Scientist: A tyrosine on a helix marks this site on the bacterial UPF0102 protein DBX62_10245, with leucines, charged residues and a short stretch of strand nearby.

The target sequence is: MNNIERGKRGEYAALEYLLKQGYVYRDRNFRAAKCEIDLIVMDGDTLVFVEVKARHGSEYGTGREAVTAAKQRNIIKAAQIYAVNTGLIDNFIRFDVIEVDLDTLQVEHIIDAFRLN

The starting design, a 65-residue minibinder, is: DDSIIVPVEIDGKEYAVLLINPEESAATKSDKELEEIFEEQLRGQMSDEEKIRAGAKQAVAILRQ

Backbone model:
Amino acid sequence: MNNIERGKRGEYAALEYLLKQGYVYRDRNFRAAKCEIDLIVMDGDTLVFVEVKARHGSEYGTGREAVTAAKQRNIIKAAQIYAVNTGLIDNFIRFDVIEVDLDTLQVEHIIDAFRLN
Amino acid sequence: DDSIIVPVEIDGKEYAVLLINPEESAATKSDKELEEIFEEQLRGQMSDEEKIRAGAKQAVAILRQ
Repeated sequence: MNNIERGKRGEYAALEYLLKQGYVYRDRNFRAAKCEIDLIVMDGDTLVFVEVKARHGSEYGTGREAVTAAKQRNIIKAAQIYAVNTGLIDNFIRFDVIEVDLDTLQVEHIIDAFRLN
Repeated sequence: DDSIIVPVEIDGKEYAVLLINPEESAATKSDKELEEIFEEQLRGQMSDEEKIRAGAKQAVAILRQ
């Protein structure tokens, strides 16, 4: 399975999980500030920006590293651009990580994985 | 429970709705009932009622082939 197919399967599993939990879909693959935000959803009135990390079980330990500080800064910039573009500037904002095991399609949802500084 | 995501396109933008137990739902629910399920989810994503209804009909059409 190539990286593109892996990404699509991981994103699908993550989105399915979020919708089953009652999140509301807003957007995906939003590009701004030289980065891409994988999923954008609502948790009630909270705007949630989600980074999806998809790995096979054999890669298990290698895929658990935190989102780098540089990537966090870019995601935050892109999220602010999204909020302005959509008029959701008054909502609470949260940044989550979802880890997907591509062999089992099990999901680990890490709520509030990083914050605005 | 089993589920699927049904992607719909409205004004060039992609939206997504979820159907729980899709085989059973498609077999036992009318198009109107399915539209109501999808409309409720699209109202969480947009406010234009005409587009909400159109998007829900698109989702049912995709589900039914």

How do they meet?

Colleague: The binder's first two strands lie against Tyr12, Leu15, Glu16, Leu19 and Lys20 on the target's helix. Its second strand also reaches Tyr25 and Arg28 on the target's strand, and its second helix meets Tyr25 too. All structures and binding effects here are computed, not measured. Each round changes the parent, meaning the best binder so far, and is judged against it.

Scientist: Round one is Tyr15Phe/Leu18Phe, on the second strand. Tyr15 grazes target Tyr25, and Leu18 rests on target Leu19 and Lys20. Is the predicted effect on affinity positive, negative or null?

Colleague: Negative, most likely, so the parent stays. The variant cannot be placed reliably on the target. A ring may be too bulky at position 18, but either change could be responsible.

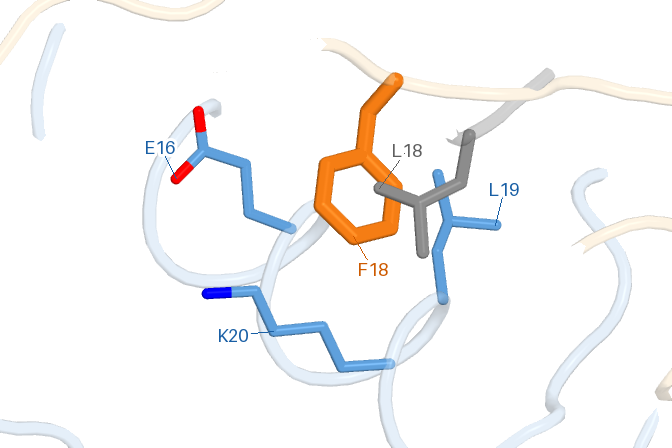
Leu18Phe is shown with the old side chain gray, the new one orange, and target Glu16, Leu19 and Lys20 blue. Only one of the repeated predictions is pictured each time, with dashes for its possible hydrogen bonds; the discussion ignores those that don't recur across predictions.

Scientist: Ile5, on the first strand, contacts target Tyr12, Leu15, Glu16 and Leu19, with a backbone hydrogen bond to Tyr12. With Ile5Tyr/Tyr15Trp, would predicted binding get stronger?

Colleague: No, it is expected to weaken, and no clear binding arrangement emerges. Both side chains grow, so crowding is plausible.

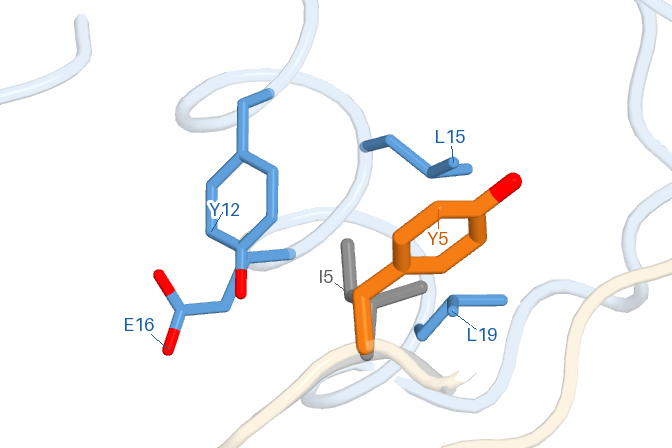
Ile5Tyr is laid onto the parent's pose beside target Tyr12, Leu15, Glu16 and Leu19.

Scientist: How does Ile5Phe alone, facing that same helical patch, change binding?

Colleague: It erodes predicted binding and leaves the pose uncertain. Phenylalanine is hydrophobic too, so the trouble is probably size or shape.

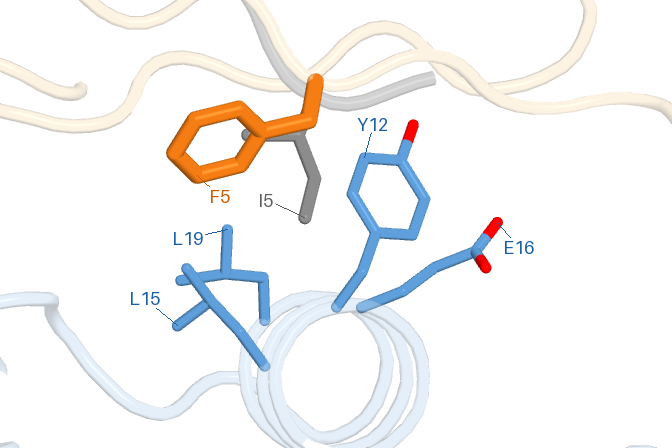
Ile5Phe is overlaid on the parent's pose with target Tyr12, Leu15, Glu16 and Leu19.

Scientist: Ile5Leu/Gln45Tyr also replaces a second-helix glutamine that leans on target Tyr25. How do you rate it?

Colleague: Negative, by prediction, with no dependable contacts to read. Leucine moves isoleucine's branch farther from the backbone, which may suit the strand less, though Tyr45 could also be the cause.

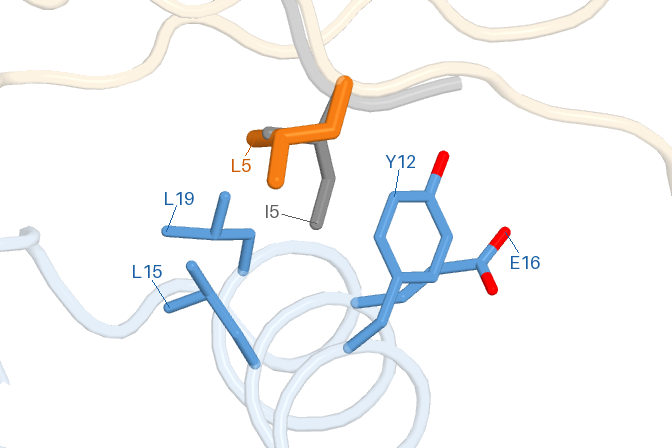
Ile5Leu is placed in the parent's pose against target Tyr12, Leu15, Glu16 and Leu19.

Scientist: On the first strand, Ser3 hydrogen-bonds to target Glu16, and Ile4 brushes target Tyr12 and Glu16. Would Ser3Asn/Ile4Val be expected to bind more strongly?

Colleague: No, modelled binding weakens, and the placement is unclear. The longer asparagine may misalign the bond to Glu16, but this round cannot separate the changes.

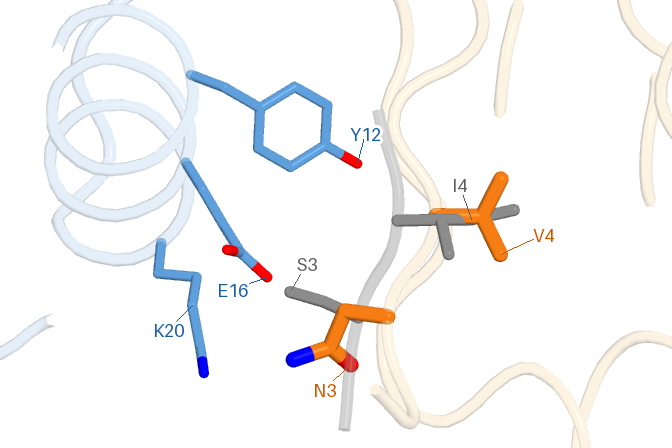
Ser3Asn/Ile4Val is laid onto the parent's pose near target Tyr12, Glu16 and Lys20.

Scientist: Ile4Ala/Leu18Tyr trims that lightly touching isoleucine and replaces the leucine over target Leu19 and Lys20. What does it do?

Colleague: It erodes computed binding, so the starting design is still the parent. No trustworthy pose results. Alanine favors strands less than isoleucine does, and tyrosine may crowd the target helix.

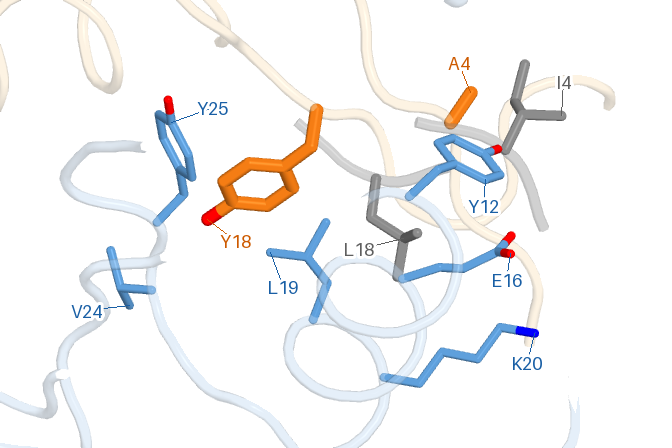
Ile4Ala/Leu18Tyr appears with target residues including Tyr12, Glu16, Leu19 and Lys20.

Scientist: Ile5Val/Gly44Leu shortens the residue on the helical patch and replaces a second-helix glycine that just reaches target Val24. Positive, negative or null?

Colleague: Positive, the predictions say, and this becomes the parent. Val5 keeps the backbone bond to target Tyr12 and the contacts with Tyr12, Leu15, Glu16 and Leu19. Leu44 now settles against target Val24. That added hydrophobic contact may explain the gain, although neither change is tested alone.

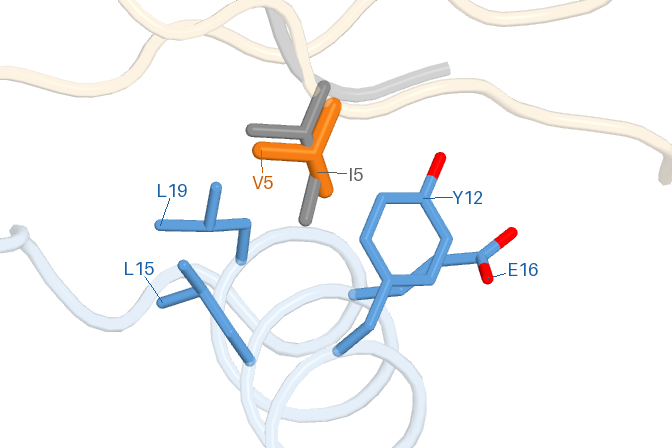
Ile5Val faces target Tyr12, Leu15, Glu16 and Leu19.

Scientist: Glu14, on the second strand, forms a salt bridge with target Arg28, and Gln45 lies against target Tyr25. Would Glu14Lys/Gln45Ile strengthen predicted binding?

Colleague: No, it is predicted to weaken greatly, with no settled pose. Lysine puts a positive charge where arginine had a negative partner, so repulsion is a reasonable guess. Ile45 may contribute.

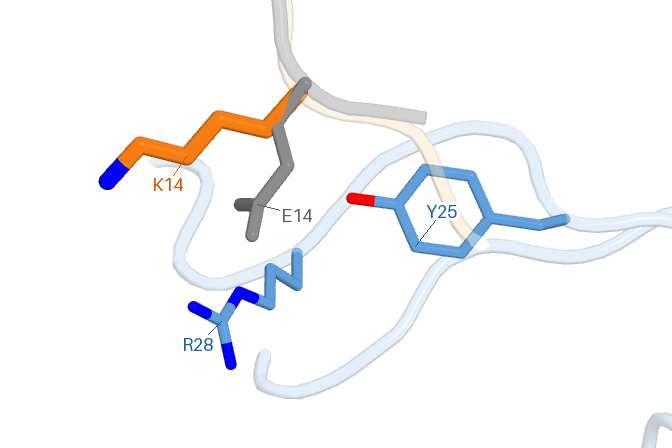
Glu14Lys is overlaid on the parent's pose beside target Tyr25 and Arg28.

Scientist: Asp1, in the opening loop, has a backbone hydrogen bond with target Lys20, while Val5 sits on the helical patch. How does Asp1Glu/Val5Leu affect binding?

Colleague: It sharply erodes modelled binding, and the contacts are uncertain. Asp1Glu keeps the charge, and Leu5 has now appeared in two losing variants, so suspicion falls on leucine's shape, without proof.

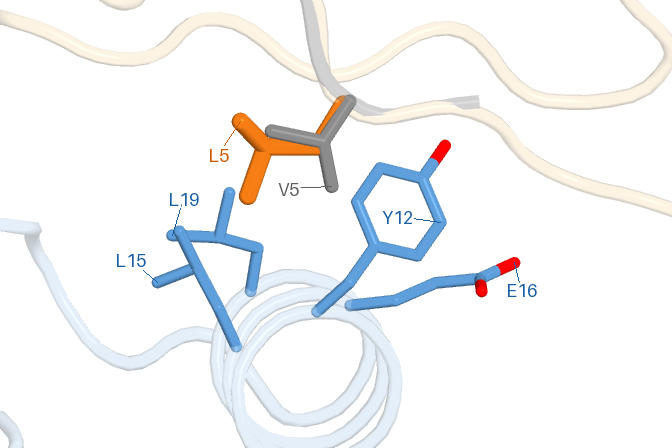
Val5Leu is set in the parent's pose among target Tyr12, Leu15, Glu16 and Leu19.

Scientist: In this parent, Ser3 touches target Lys20 as well as bonding to Glu16, and Val5 covers target Leu15 and Leu19. How do you rate Ser3Lys/Val5Asn?

Colleague: Strongly negative in the predictions, with no reliable placement. Lys3 might be repelled by target Lys20, and Asn5 would press a polar amide against leucines whose side chains offer it no hydrogen bonds.

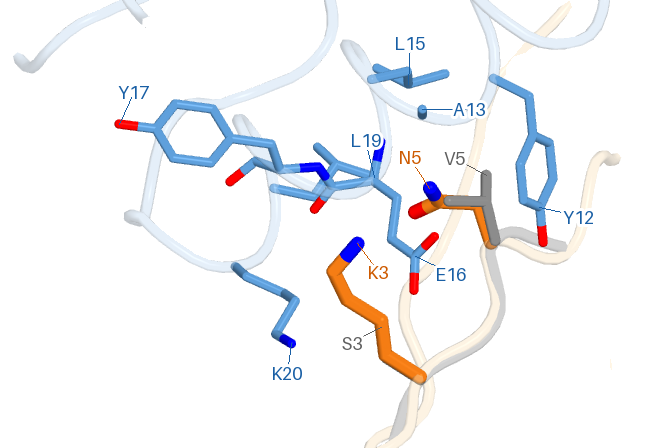
Ser3Lys/Val5Asn is laid onto the parent's pose by target residues including Tyr12, Leu15, Glu16, Leu19 and Lys20.

Scientist: If the binder carried Leu18Tyr as its only new change, at the contact with target Leu19 and Lys20, would predicted binding strengthen?

Colleague: No, it is expected to be far weaker, and the pose is unresolved. Leucine probably fits against Leu19 and the hydrocarbon stem of Lys20 in a way that a broad, rigid ring cannot.

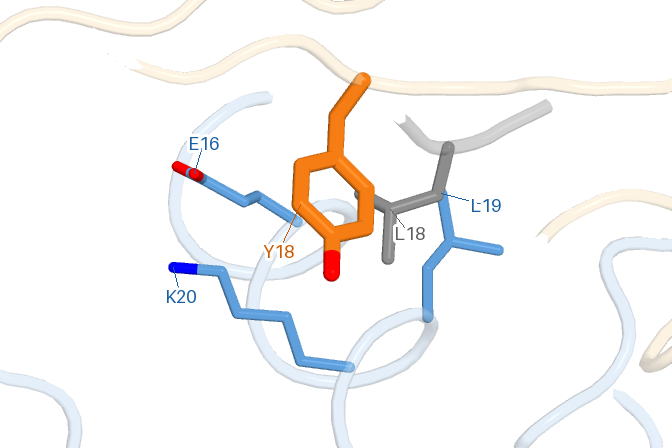
Leu18Tyr sits beside target Glu16, Leu19 and Lys20.

Scientist: Ile4 skims target Tyr12 and Glu16, and Ile52, in the third helix, has no lasting target contact. What does Ile4Val/Ile52Val do?

Colleague: It boosts predicted binding, and both changes join the parent. Val4 only grazes Glu16, and Val52 still makes no steady contact, so the interface does not explain the gain.

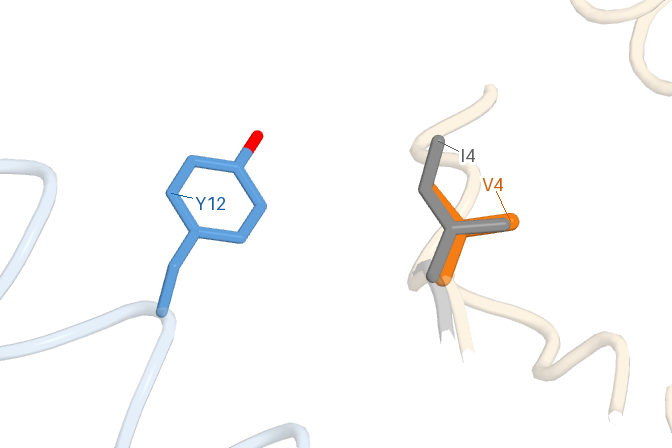
Ile4Val is shown near target Tyr12.

Scientist: How do you rate Tyr15Phe alone, at the glancing contact with target Tyr25?

Colleague: Most likely negative for predicted affinity, so Tyr15 stays. Phe15 brushes Tyr25 just as lightly. The lost hydroxyl seems to matter, but the contacts do not show why.

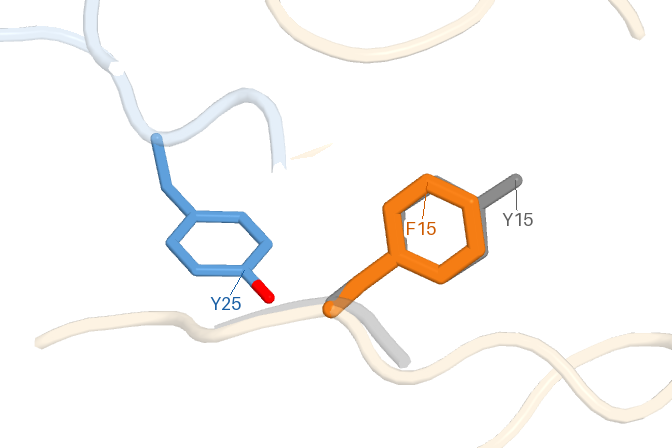
Tyr15Phe appears next to target Tyr25.

Scientist: Glu14 now has a backbone hydrogen bond to target Tyr25 besides its bridge to Arg28, and Leu44 rests on target Val24. Would Glu14Trp/Leu44Phe be expected to bind more tightly?

Colleague: No, computed binding is much weaker, without a convincing pose. Tryptophan cannot form the salt bridge, and phenylalanine may fit Val24 poorly. Either could account for it.

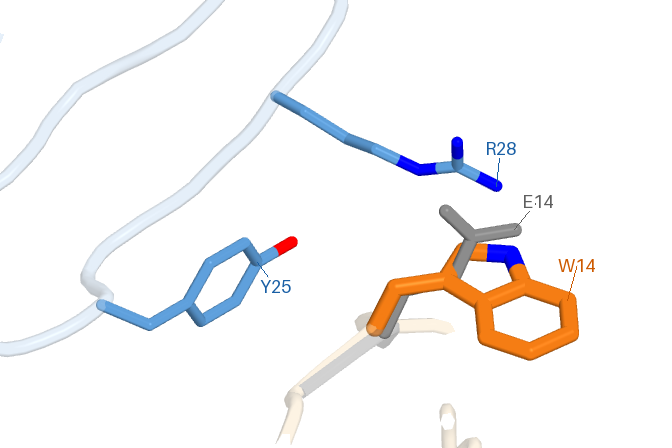
Glu14Trp is placed in the parent's pose with target Tyr25 and Arg28.

Scientist: Val4 lightly meets target Glu16, and Val5 contacts target Tyr12, Leu15, Glu16 and Leu19. How does Val4Thr/Val5Ile change binding?

Colleague: It erodes predicted binding severely. Thr4 still grazes Glu16, while Ile5 keeps the other contacts but loses Tyr12. Isoleucine does reach Tyr12 in the starting design, so the more polar Thr4 may share the blame, perhaps by shifting the strand.

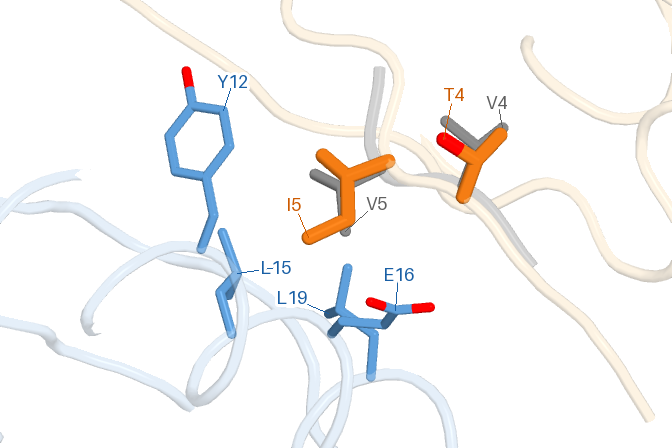
Val4Thr/Val5Ile lies along target Tyr12, Leu15, Glu16 and Leu19.

Scientist: Leu18Asn/Gln45Tyr replaces the leucine on target Leu19 and Lys20 and the glutamine on target Tyr25. Positive, negative or null?

Colleague: Strongly negative, as modelled, and the binder's position is doubtful. Asparagine probably gives up useful hydrophobic contact. Tyr45 also appears in an earlier losing pair, but never alone.

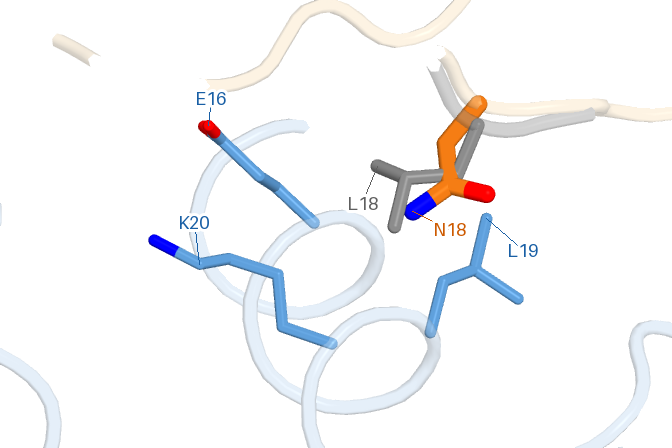
Leu18Asn is overlaid on the parent's pose near target Glu16, Leu19 and Lys20.

Scientist: Glu14Tyr/Leu44Arg replaces the partners of target Arg28 and Val24. Would predicted binding get stronger?

Colleague: No, it is expected to fall steeply, and no firm arrangement emerges. Losing the charge pair and putting a charge against hydrophobic Val24 are both plausible costs.

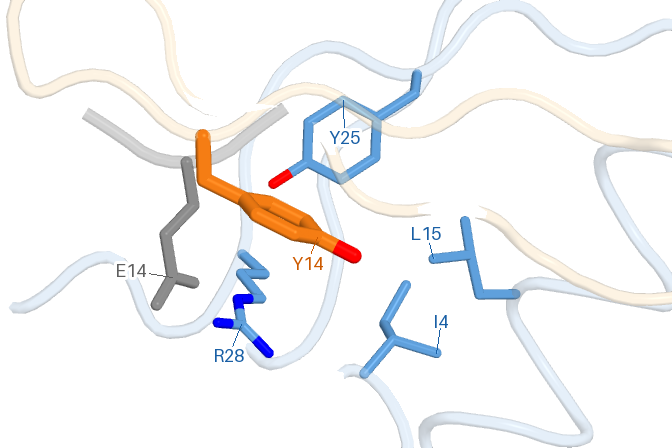
Glu14Tyr is drawn with target Ile4, Leu15, Tyr25 and Arg28.

Scientist: What does Ser3Asn do alone, where serine bonds to target Glu16 and touches Lys20?

Colleague: It greatly erodes computed binding and leaves the pose in doubt. Asparagine can donate hydrogen bonds too, so serine's small size and short reach probably matter. This also points to Asn3 as the likely problem in round five.

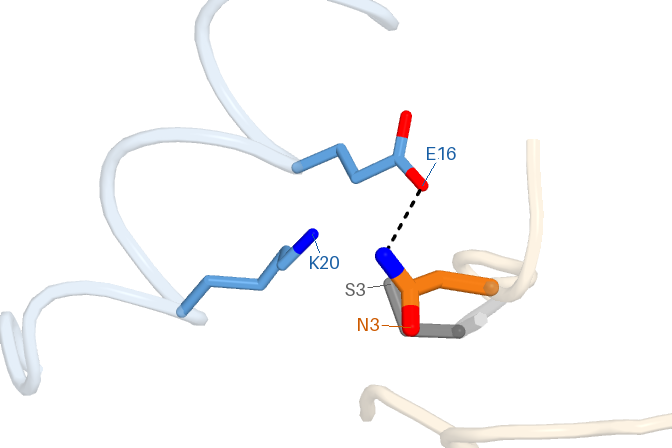
Ser3Asn is shown beside target Glu16 and Lys20.

Scientist: Pro7, on the first strand, makes only faint contact with target Tyr12. How do you rate Pro7Phe?

Colleague: Strongly positive, by prediction, and it is carried forward. Phe7 nestles against target Tyr12, Leu15, Tyr25 and Arg28, apparently filling a space between helix and strand. Binder Glu14 gains a hydrogen bond to Tyr25. Some packing is lost, that of Ser3, Val5 and Gln45 against target Lys20, Leu15 and Tyr25 respectively, but burying the ring seems to outweigh it.

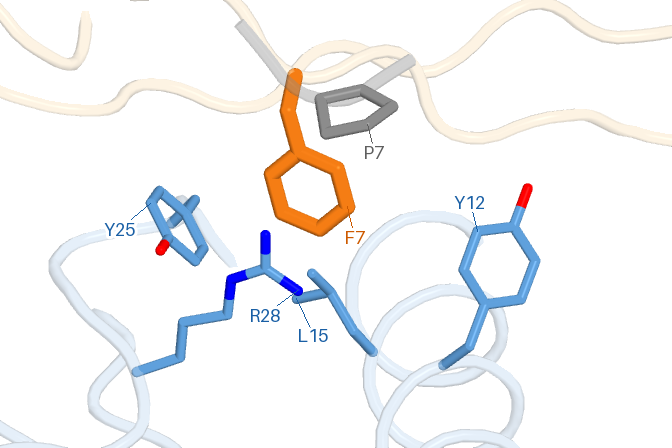
Pro7Phe sits among target Tyr12, Leu15, Tyr25 and Arg28.

Scientist: Which design is best overall?

Colleague: The one carrying Ile4Val/Ile5Val/Pro7Phe/Gly44Leu/Ile52Val. It is predicted to be far better than the start, and its interface is modelled with confidence.

Its sequence is: DDSVVVFVEIDGKEYAVLLINPEESAATKSDKELEEIFEEQLRLQMSDEEKVRAGAKQAVAILRQ

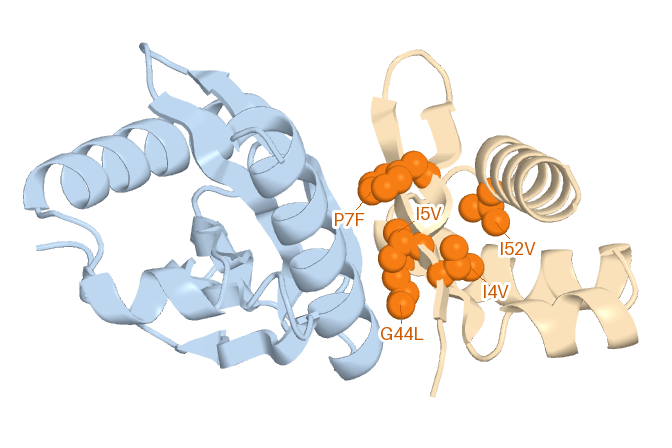
The final complex shows the target in pale blue and the binder in pale orange, with side chains that differ from the start as orange spheres.

Scientist: What does this target want from a binder?

Colleague: The predictions favor a hydrophobic center with closely matched shapes. Phenylalanine at binder position 7 spans target Tyr12, Leu15, Tyr25 and Arg28, and is the one gain traced to a single change. Beside it they favor compact valine at 5 against the target helix, leucine at 18 over target Leu19 and Lys20, and leucine at 44 on target Val24, though Val5 and Leu44 are supported only as a pair. Binder Ala16 and Ile20 add contacts with target Tyr25 and Lys20, but neither is varied.

Around that center, they favor a small hydrogen-bonding serine at 3 for target Glu16 and a negatively charged glutamate at 14 for target Arg28 and Tyr25. Binder Asp1 keeps its backbone bond with target Lys20, and Tyr15 is best left with its hydroxyl.

They argue against rings at 5 or 18 and asparagine at 3. Less directly, since the evidence comes from paired changes, they disfavor leucine at 5, asparagine at 5 or 18, and losing the acid at 14. In these predictions, added bulk pays where a small residue leaves hydrophobic target surface within reach, and tends to cost where a side chain already fits closely.